Biochemist: Which surface of the target does this nanobody cover?

Structural biologist: The target is a HicB-like antitoxin domain-containing protein from Mesorhizobium. The binder covers one face of a helix, a short strand and the adjoining loops.

Biochemist: Here is the target sequence: MKNYFALVDKDPDSAFGIRFPDIPGCFSAAGAAEDIVPNAIEALRLWAEDMLVPEPSVRKTIVALPDIRNALANGAQLVSVPLTGGK

The starting nanobody is: ELQLVESGGGLVQAGGSLTVSCAASGDTLSNYFVGWSRQAPGKERELVAEIQLGDTIWYADTVKGRFTISRDNAKNTLYLQMNSLKPEDTAMYYCAALDKKNPVHGRRHWGQGTQVTVSG

In silico complex, binder last:
Amino acid sequence: MKNYFALVDKDPDSAFGIRFPDIPGCFSAAGAAEDIVPNAIEALRLWAEDMLVPEPSVRKTIVALPDIRNALANGAQLVSVPLTGGK
Amino acid sequence: ELQLVESGGGLVQAGGSLTVSCAASGDTLSNYFVGWSRQAPGKERELVAEIQLGDTIWYADTVKGRFTISRDNAKNTLYLQMNSLKPEDTAMYYCAALDKKNPVHGRRHWGQGTQVTVSG
């Protein structure tokens, strides 16, 4: 089972934004914190139904990316998200 | 409800150029993250180009410098200009849209595709 990191952030007055550094174009969102992981799992699963899924990177590689480093410095978080339904 | 219709595909010789179009109806494309994907026979669909958050444009490495994505909001149409075409670019080309306001679950709207064939 492969796990992908999702970057989670929250602008003032908005829902949580969810994106996958390894998968450009795979996005989700959550209105409440408890929905972050379920919604990220669903977005990743839906992506995998129709699209090529790149190999996952390790945390060290992800946090070294400049845009990710900046987002984390501004309060964003990384969560680990399993790819479900892949087999 | 958003509907997407691709057009402009066809047969073109290697080194040639082609523009494919995606006409949207039922909603305004500016409300969506929009992009092009392609699927070659026997392969999985891959993202080729996308207009992402903050109108940032992303291209796959295999098409960088050769393909240009653009959007005409007045015509509610998305374009992909393909230059220096190679046989490896042969595929069904799809446009897709993800609602900016409700990207929950990540489900895209897809068109039916337009075939691009690059010959020898």
């Amino acid at each position: 089972m492969k796990n992908y990191f999702a970057l989670v952030d929250k602008d003032p007055d908005s829902a949580f934004g969810i994106r996958f550094p390894d998968i450009p174009g795979c996005f989700s969102a959550a209105g409440a914190a408890e929905d972050i992981v379920p919604n990220a799992i669903e977005a990743l699963r839906l992506w995998a139904e129709d699209m090529l899924v790149p190999e996952p990177s390790v945390r060290k590689t992800i946090v070294a990316l400049p845009d990710i480093r900046n987002a984390l410095a501004n309060g964003a978080q990384l969560v680990s998200v399993p790819l479900t339904g892949g087999k | 409800e958003l509907q997407l219709v691709e057009s402009g595909g066809g047969l073109v010789q290697a080194g040639g150029s082609l523009t494919v179009s995606c006409a949207a109806s039922g909603d305004t494309l500016s409300n969506y993250f929009v992009g092009w994907s392609r699927q070659a026979p026997g392969k999985e669909r891959e993202l080729v180009a996308e207009i992402q958050l903050g109108d940032t444009i992303w291209y796959a490495d295999t098409v960088k410098g050769r393909f240009t994505i653009s959007r005409d909001n007045a015509k509610n149409t998305l374009y992909l200009q393909m230059n220096s075409l190679k046989p490896e670019d042969t595929a069904m080309y799809y446009c897709a849209a993800l609602d900016k306001k409700n990207p929950v679950h990540g489900r895209r709207h897809w068109g039916q595709g337009t075939q691009v064939t690059v010959s020898g």

Structural biologist: Numbering runs sequentially along each chain, without an antibody scheme. Every structure here, like every gain or loss, is a computational estimate rather than a measurement. Each candidate is built on the best design so far and compared with it.

Biochemist: What happens on changing the binder's glutamate 50 to tyrosine?

Structural biologist: Glu50, in CDR2, only grazes target Gly25 and Phe27. The replacement is predicted to be damaging. No reliable binding arrangement emerges, so the cause is unclear, and glutamate stays.

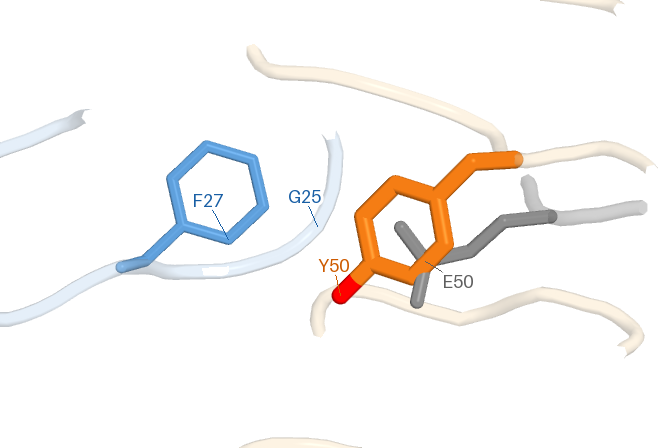
Glutamate 50 to tyrosine near target Gly25 and Phe27, with the old side chain gray, the new one orange and target residues blue. These views use one predicted model apiece and draw its polar contacts as dashes; only those that persist from model to model count as bonds in the text.

Biochemist: And phenylalanine 33 to methionine?

Structural biologist: This CDR1 ring rests against target Phe27. Methionine is predicted to be advantageous and is carried forward. It keeps that contact, and its flexible, nonpolar chain may fit the target's ring more comfortably.

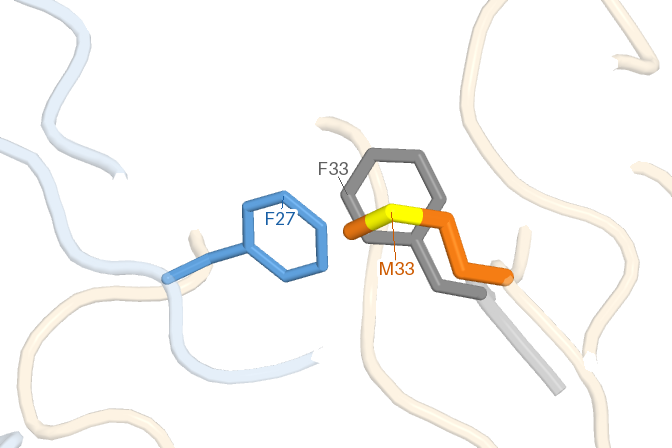
Phenylalanine 33 to methionine beside target Phe27.

Biochemist: What about leucine 98 to arginine?

Structural biologist: Leu98, in CDR3, lightly touches target Phe27. The predicted effect is severely damaging. The complex cannot be modelled with confidence; possibly a long, charged side chain is hard to accommodate beside that ring.

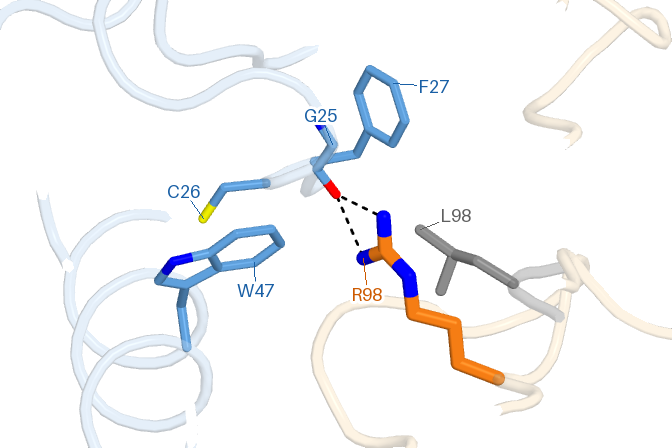
Leucine 98 to arginine with target Gly25, Cys26, Phe27 and Trp47.

Biochemist: Suppose leucine 98 to lysine comes with glycine 106 to glutamine?

Structural biologist: Leu98 has that light contact, while Gly106, also in CDR3, has no consistent partner. Together they are predicted to be damaging. Lys98 brushes target Gly25 and Phe27, and Gln106 brushes target Leu46. Binder Leu47 and Trp110 gain contacts, but binder Glu46 and Pro103 lose contacts with target Leu52 and Ser28, respectively. Positive charge at 98 may again be unwelcome, though glutamine could share the blame.

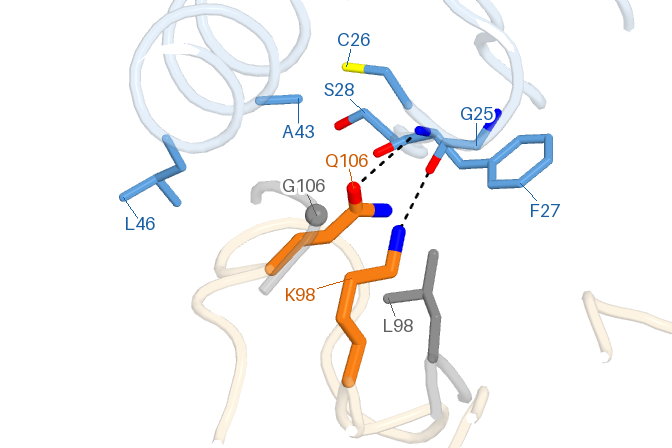
Leucine 98 to lysine and glycine 106 to glutamine near target Gly25, Phe27 and Leu46.

Biochemist: How does valine 104 to alanine fare?

Structural biologist: Val104, in CDR3, lies against target Ala29 and Asn39. This replacement is predicted to be advantageous and joins Met33 in the best design so far. Alanine keeps Asn39 and meets target Ser28 instead of Ala29, suggesting that a smaller side chain lets the loop settle better against the strand.

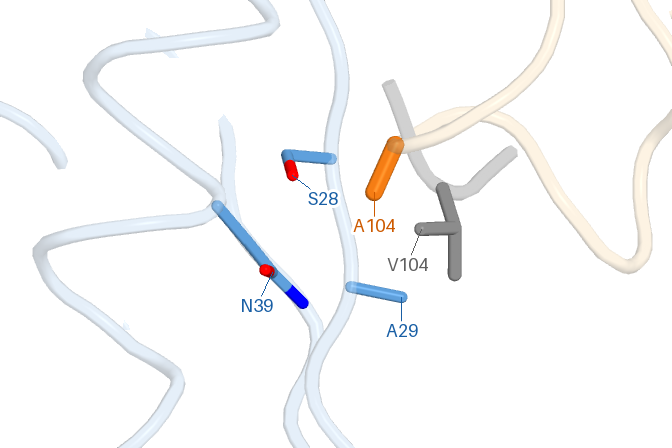
Valine 104 to alanine with target Ser28, Ala29 and Asn39.

Biochemist: And next door, proline 103 to alanine?

Structural biologist: Pro103 spans target Phe27, Ser28 and Ala29. Here alanine is predicted to be damaging. It only skims Phe27 and Ser28, probably offering too little surface to cover the strand.

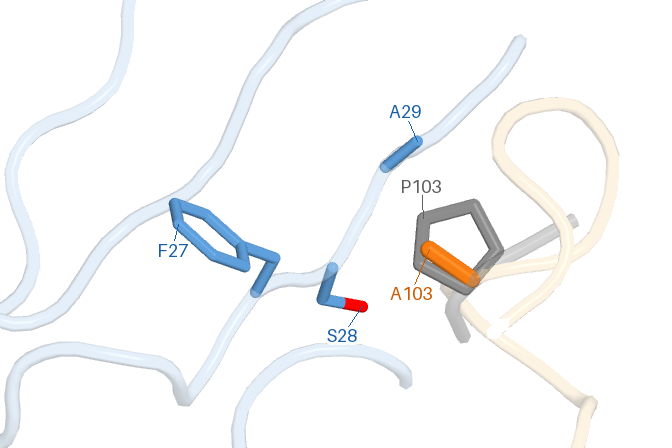
Proline 103 to alanine beside target Phe27, Ser28 and Ala29.

Biochemist: What does histidine 105 to glutamate do?

Structural biologist: His105, in CDR3, just reaches target Asn39. The change is predicted to be damaging. Glutamate makes only glancing contact with target Leu46, and its charge may sit poorly near target Glu42.

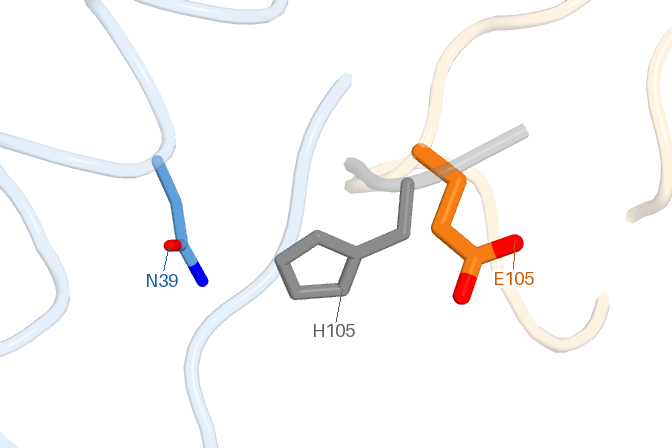
Histidine 105 to glutamate near target Asn39.

Biochemist: How about methionine 33 to valine with alanine 104 to tyrosine?

Structural biologist: Met33 leans on target Phe27, and Ala104 on target Ser28 and Asn39. This pair is predicted to be highly damaging. Val33 retains Phe27, while Tyr104 shifts to target Ala29, and binder Leu53 replaces binder Gln52 against Phe27. Bulk at 104 may displace the loop, consistent with alanine's advantage, but neither replacement is isolated.

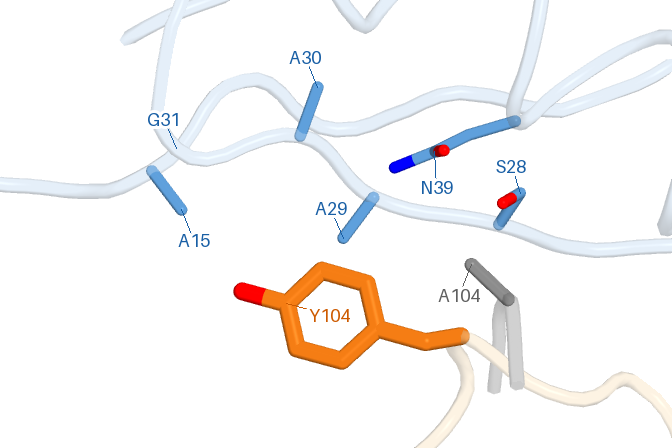
Alanine 104 to tyrosine with nearby target residues, including Ser28, Ala29 and Asn39.

Biochemist: And methionine 33 to glycine with proline 103 to arginine?

Structural biologist: Both existing residues contact target Phe27, and proline also covers Ser28 and Ala29. The candidate's predicted effect is damaging. Gly33 has no lasting contact, while Arg103 lies along Ser28 and Ala29 and hydrogen bonds to the Ser28 backbone. Binder Leu53, Ala104 and His105 gain contacts, but perhaps these cannot offset both replaced positions letting go of Phe27.

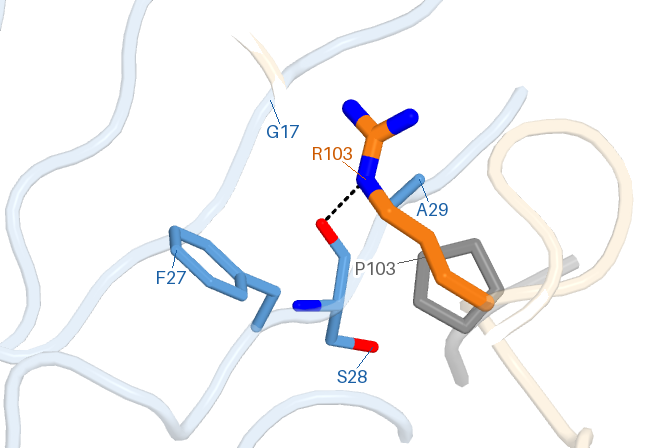
Proline 103 to arginine with target Gly17, Phe27, Ser28 and Ala29.

Biochemist: What follows from arginine 107 to tyrosine?

Structural biologist: Arg107, in CDR3, rests on target Leu46 and forms a salt bridge with target Glu49. Tyrosine is predicted to be severely damaging. The model finds no dependable placement for the binder. A neutral ring cannot supply that salt bridge, which may contribute.

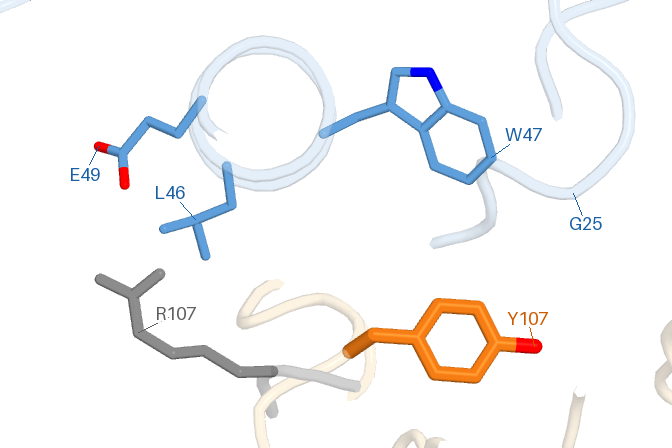
Arginine 107 to tyrosine near target Leu46, Trp47 and Glu49.

Biochemist: What about arginine 107 to lysine?

Structural biologist: The starting contacts are again Leu46 and Glu49. Lysine is predicted to be damaging, though less so than tyrosine. It keeps Leu46, and binder His105 gains contact with target Glu42, but the salt bridge disappears. Arginine's reach and broad charged tip seem to matter beyond charge alone.

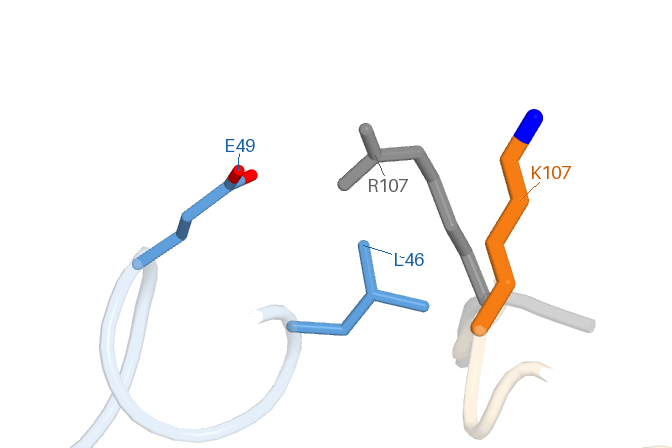
Arginine 107 to lysine beside target Leu46 and Glu49.

Biochemist: And histidine 105 to arginine?

Structural biologist: Histidine still only grazes target Asn39. Replacing it is predicted to be damaging, and arginine finds no stable partner. Since either charge loses ground here, histidine's size or hydrogen bonding may be what suits the site.

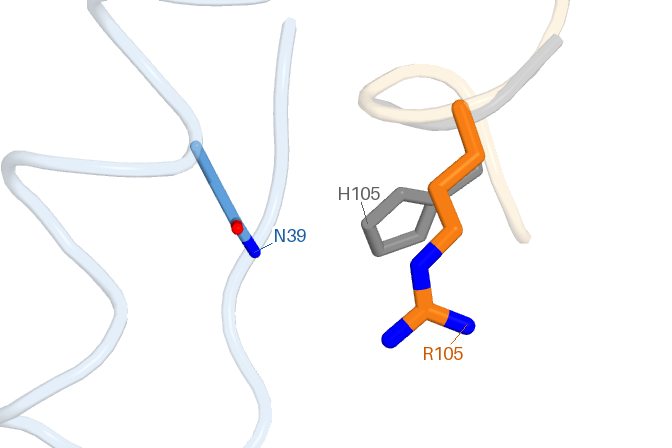
Histidine 105 to arginine near target Asn39.

Biochemist: How does aspartate 99 to histidine fare alongside proline 103 to leucine?

Structural biologist: Asp99, in CDR3, has no persistent target contact, while Pro103 covers target Phe27 through Ala29. The combination is predicted to be strongly advantageous, and both are carried forward. His99 also lacks a steady partner, and Leu103 sits against Phe27 and Ser28. New hydrogen bonds link binder Arg45 to the backbone of target Asp50, and binder His105 to target Glu42. The loop may be seating differently, but neither replacement can be credited alone.

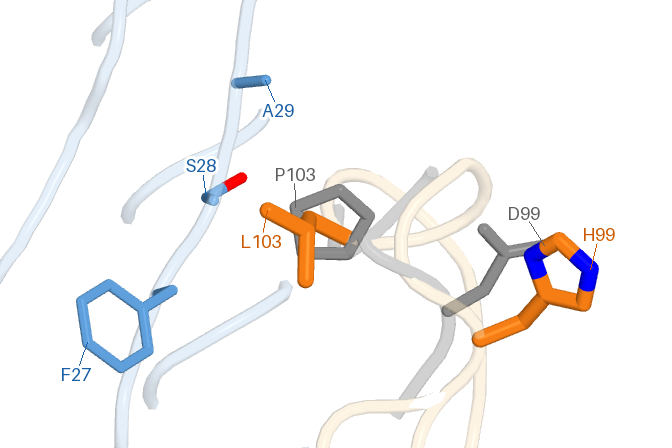
Proline 103 to leucine and aspartate 99 to histidine with target Phe27, Ser28 and Ala29.

Biochemist: What of glutamate 50 to valine with arginine 107 to tyrosine?

Structural biologist: Glu50 skims target Gly25 and Phe27. Arg107 holds target Leu46 and Glu49, although it lies near the target's similarly charged Arg45. These replacements are predicted to be very damaging, leaving no trustworthy model of the complex. That echoes Tyr107 alone, so valine's share is unknown.

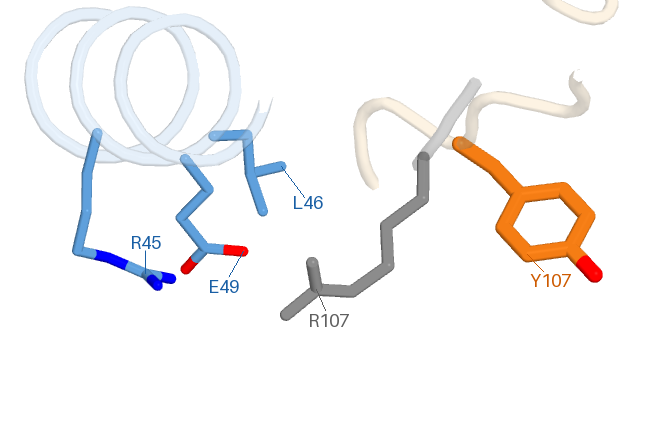
Arginine 107 to tyrosine, overlaid on the earlier design's pose, with target Arg45, Leu46 and Glu49.

Biochemist: And tryptophan 58 to methionine with histidine 105 to asparagine?

Structural biologist: Trp58, in CDR2, lies against target Pro24, and His105 now hydrogen bonds to target Glu42. Changing both is predicted to be damaging. Met58 keeps Pro24, while Asn105 merely brushes target Glu42 and Leu46. The lost hydrogen bond, the lost broad ring, or both could be responsible.

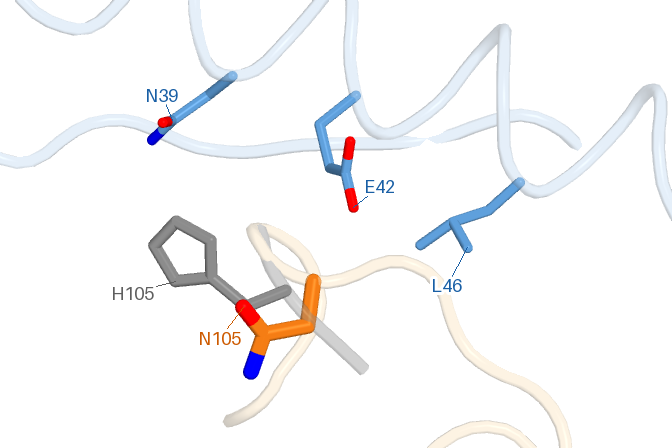
Histidine 105 to asparagine with target Asn39, Glu42 and Leu46.

Biochemist: What does glutamate 50 to alanine do?

Structural biologist: Glutamate has only its faint contacts with target Gly25 and Phe27. Trimming it is predicted to be damaging. Alanine makes no steady contact, but such marginal interactions do not explain why glutamate outranks both smaller and larger residues.

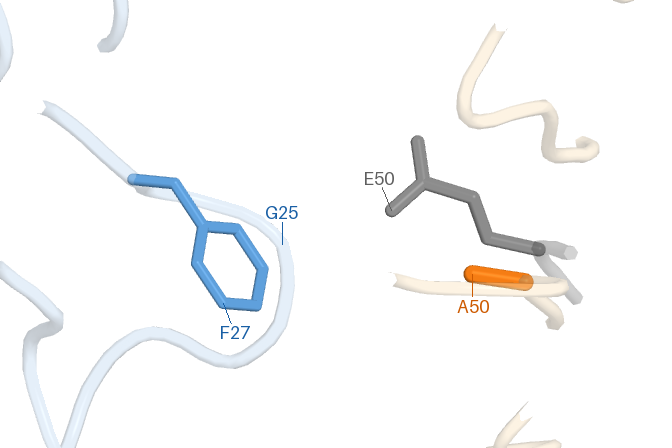
Glutamate 50 to alanine near target Gly25 and Phe27.

Biochemist: And glutamate 50 to aspartate with arginine 108 to glycine?

Structural biologist: Glu50 sits as before, while Arg108, in CDR3, hydrogen bonds to the backbone of target Gly25 and rests on target Trp47. The pair is predicted to be severely damaging, and the binder's placement becomes uncertain. Removing arginine's side chain is a plausible cause, but shortening residue 50 may also cost something.

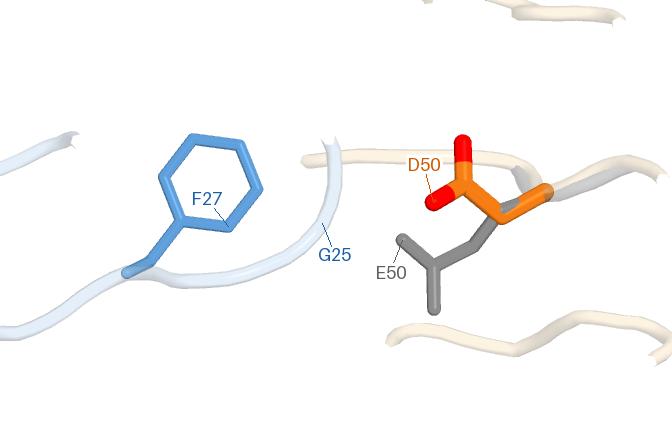
Glutamate 50 to aspartate, overlaid on the earlier design's pose, with target Gly25 and Phe27.

Biochemist: Which design ranks best overall?

Structural biologist: The one carrying Met33, His99, Leu103 and Ala104. It is predicted to be far better than the start, with a confidently modelled interface.

Its sequence is: ELQLVESGGGLVQAGGSLTVSCAASGDTLSNYMVGWSRQAPGKERELVAEIQLGDTIWYADTVKGRFTISRDNAKNTLYLQMNSLKPEDTAMYYCAALHKKNLAHGRRHWGQGTQVTVSG

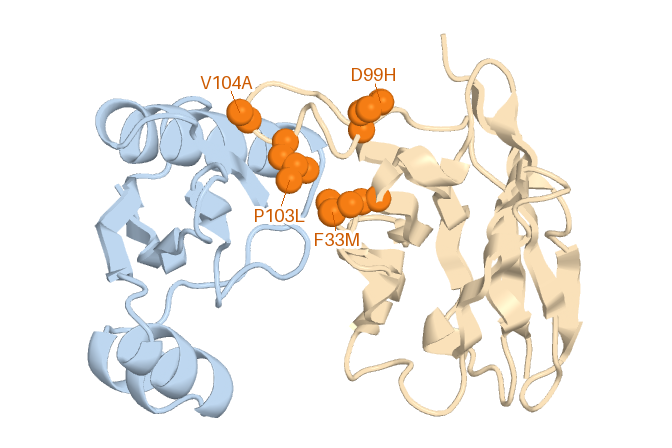
The whole final complex, with the target pale blue, the binder pale orange and side chains that differ from the start as orange spheres.

Biochemist: So what does this target want from a binder?

Structural biologist: Along the target's strand, the predictions favor nonpolar cover for Phe27 from binder Met33 and Leu103, the latter assessed only together with His99, and a small residue at 104. Along the helix, they favor binder His105 for target Glu42, Arg107 for target Leu46 and Glu49, and Arg108 for target Trp47 and the nearby Gly25 backbone.

Binder Trp58 covers target Pro24. Framework residues, including Arg45, Leu47 and Trp110, hold the target's stretch from Asp50 to Leu52, though no candidate varies them. The predictions also favor keeping binder Glu50 and avoiding positive charge at 98, alanine at 103, bulk at 104, glutamate or arginine at 105, and loss of the salt bridge at 107.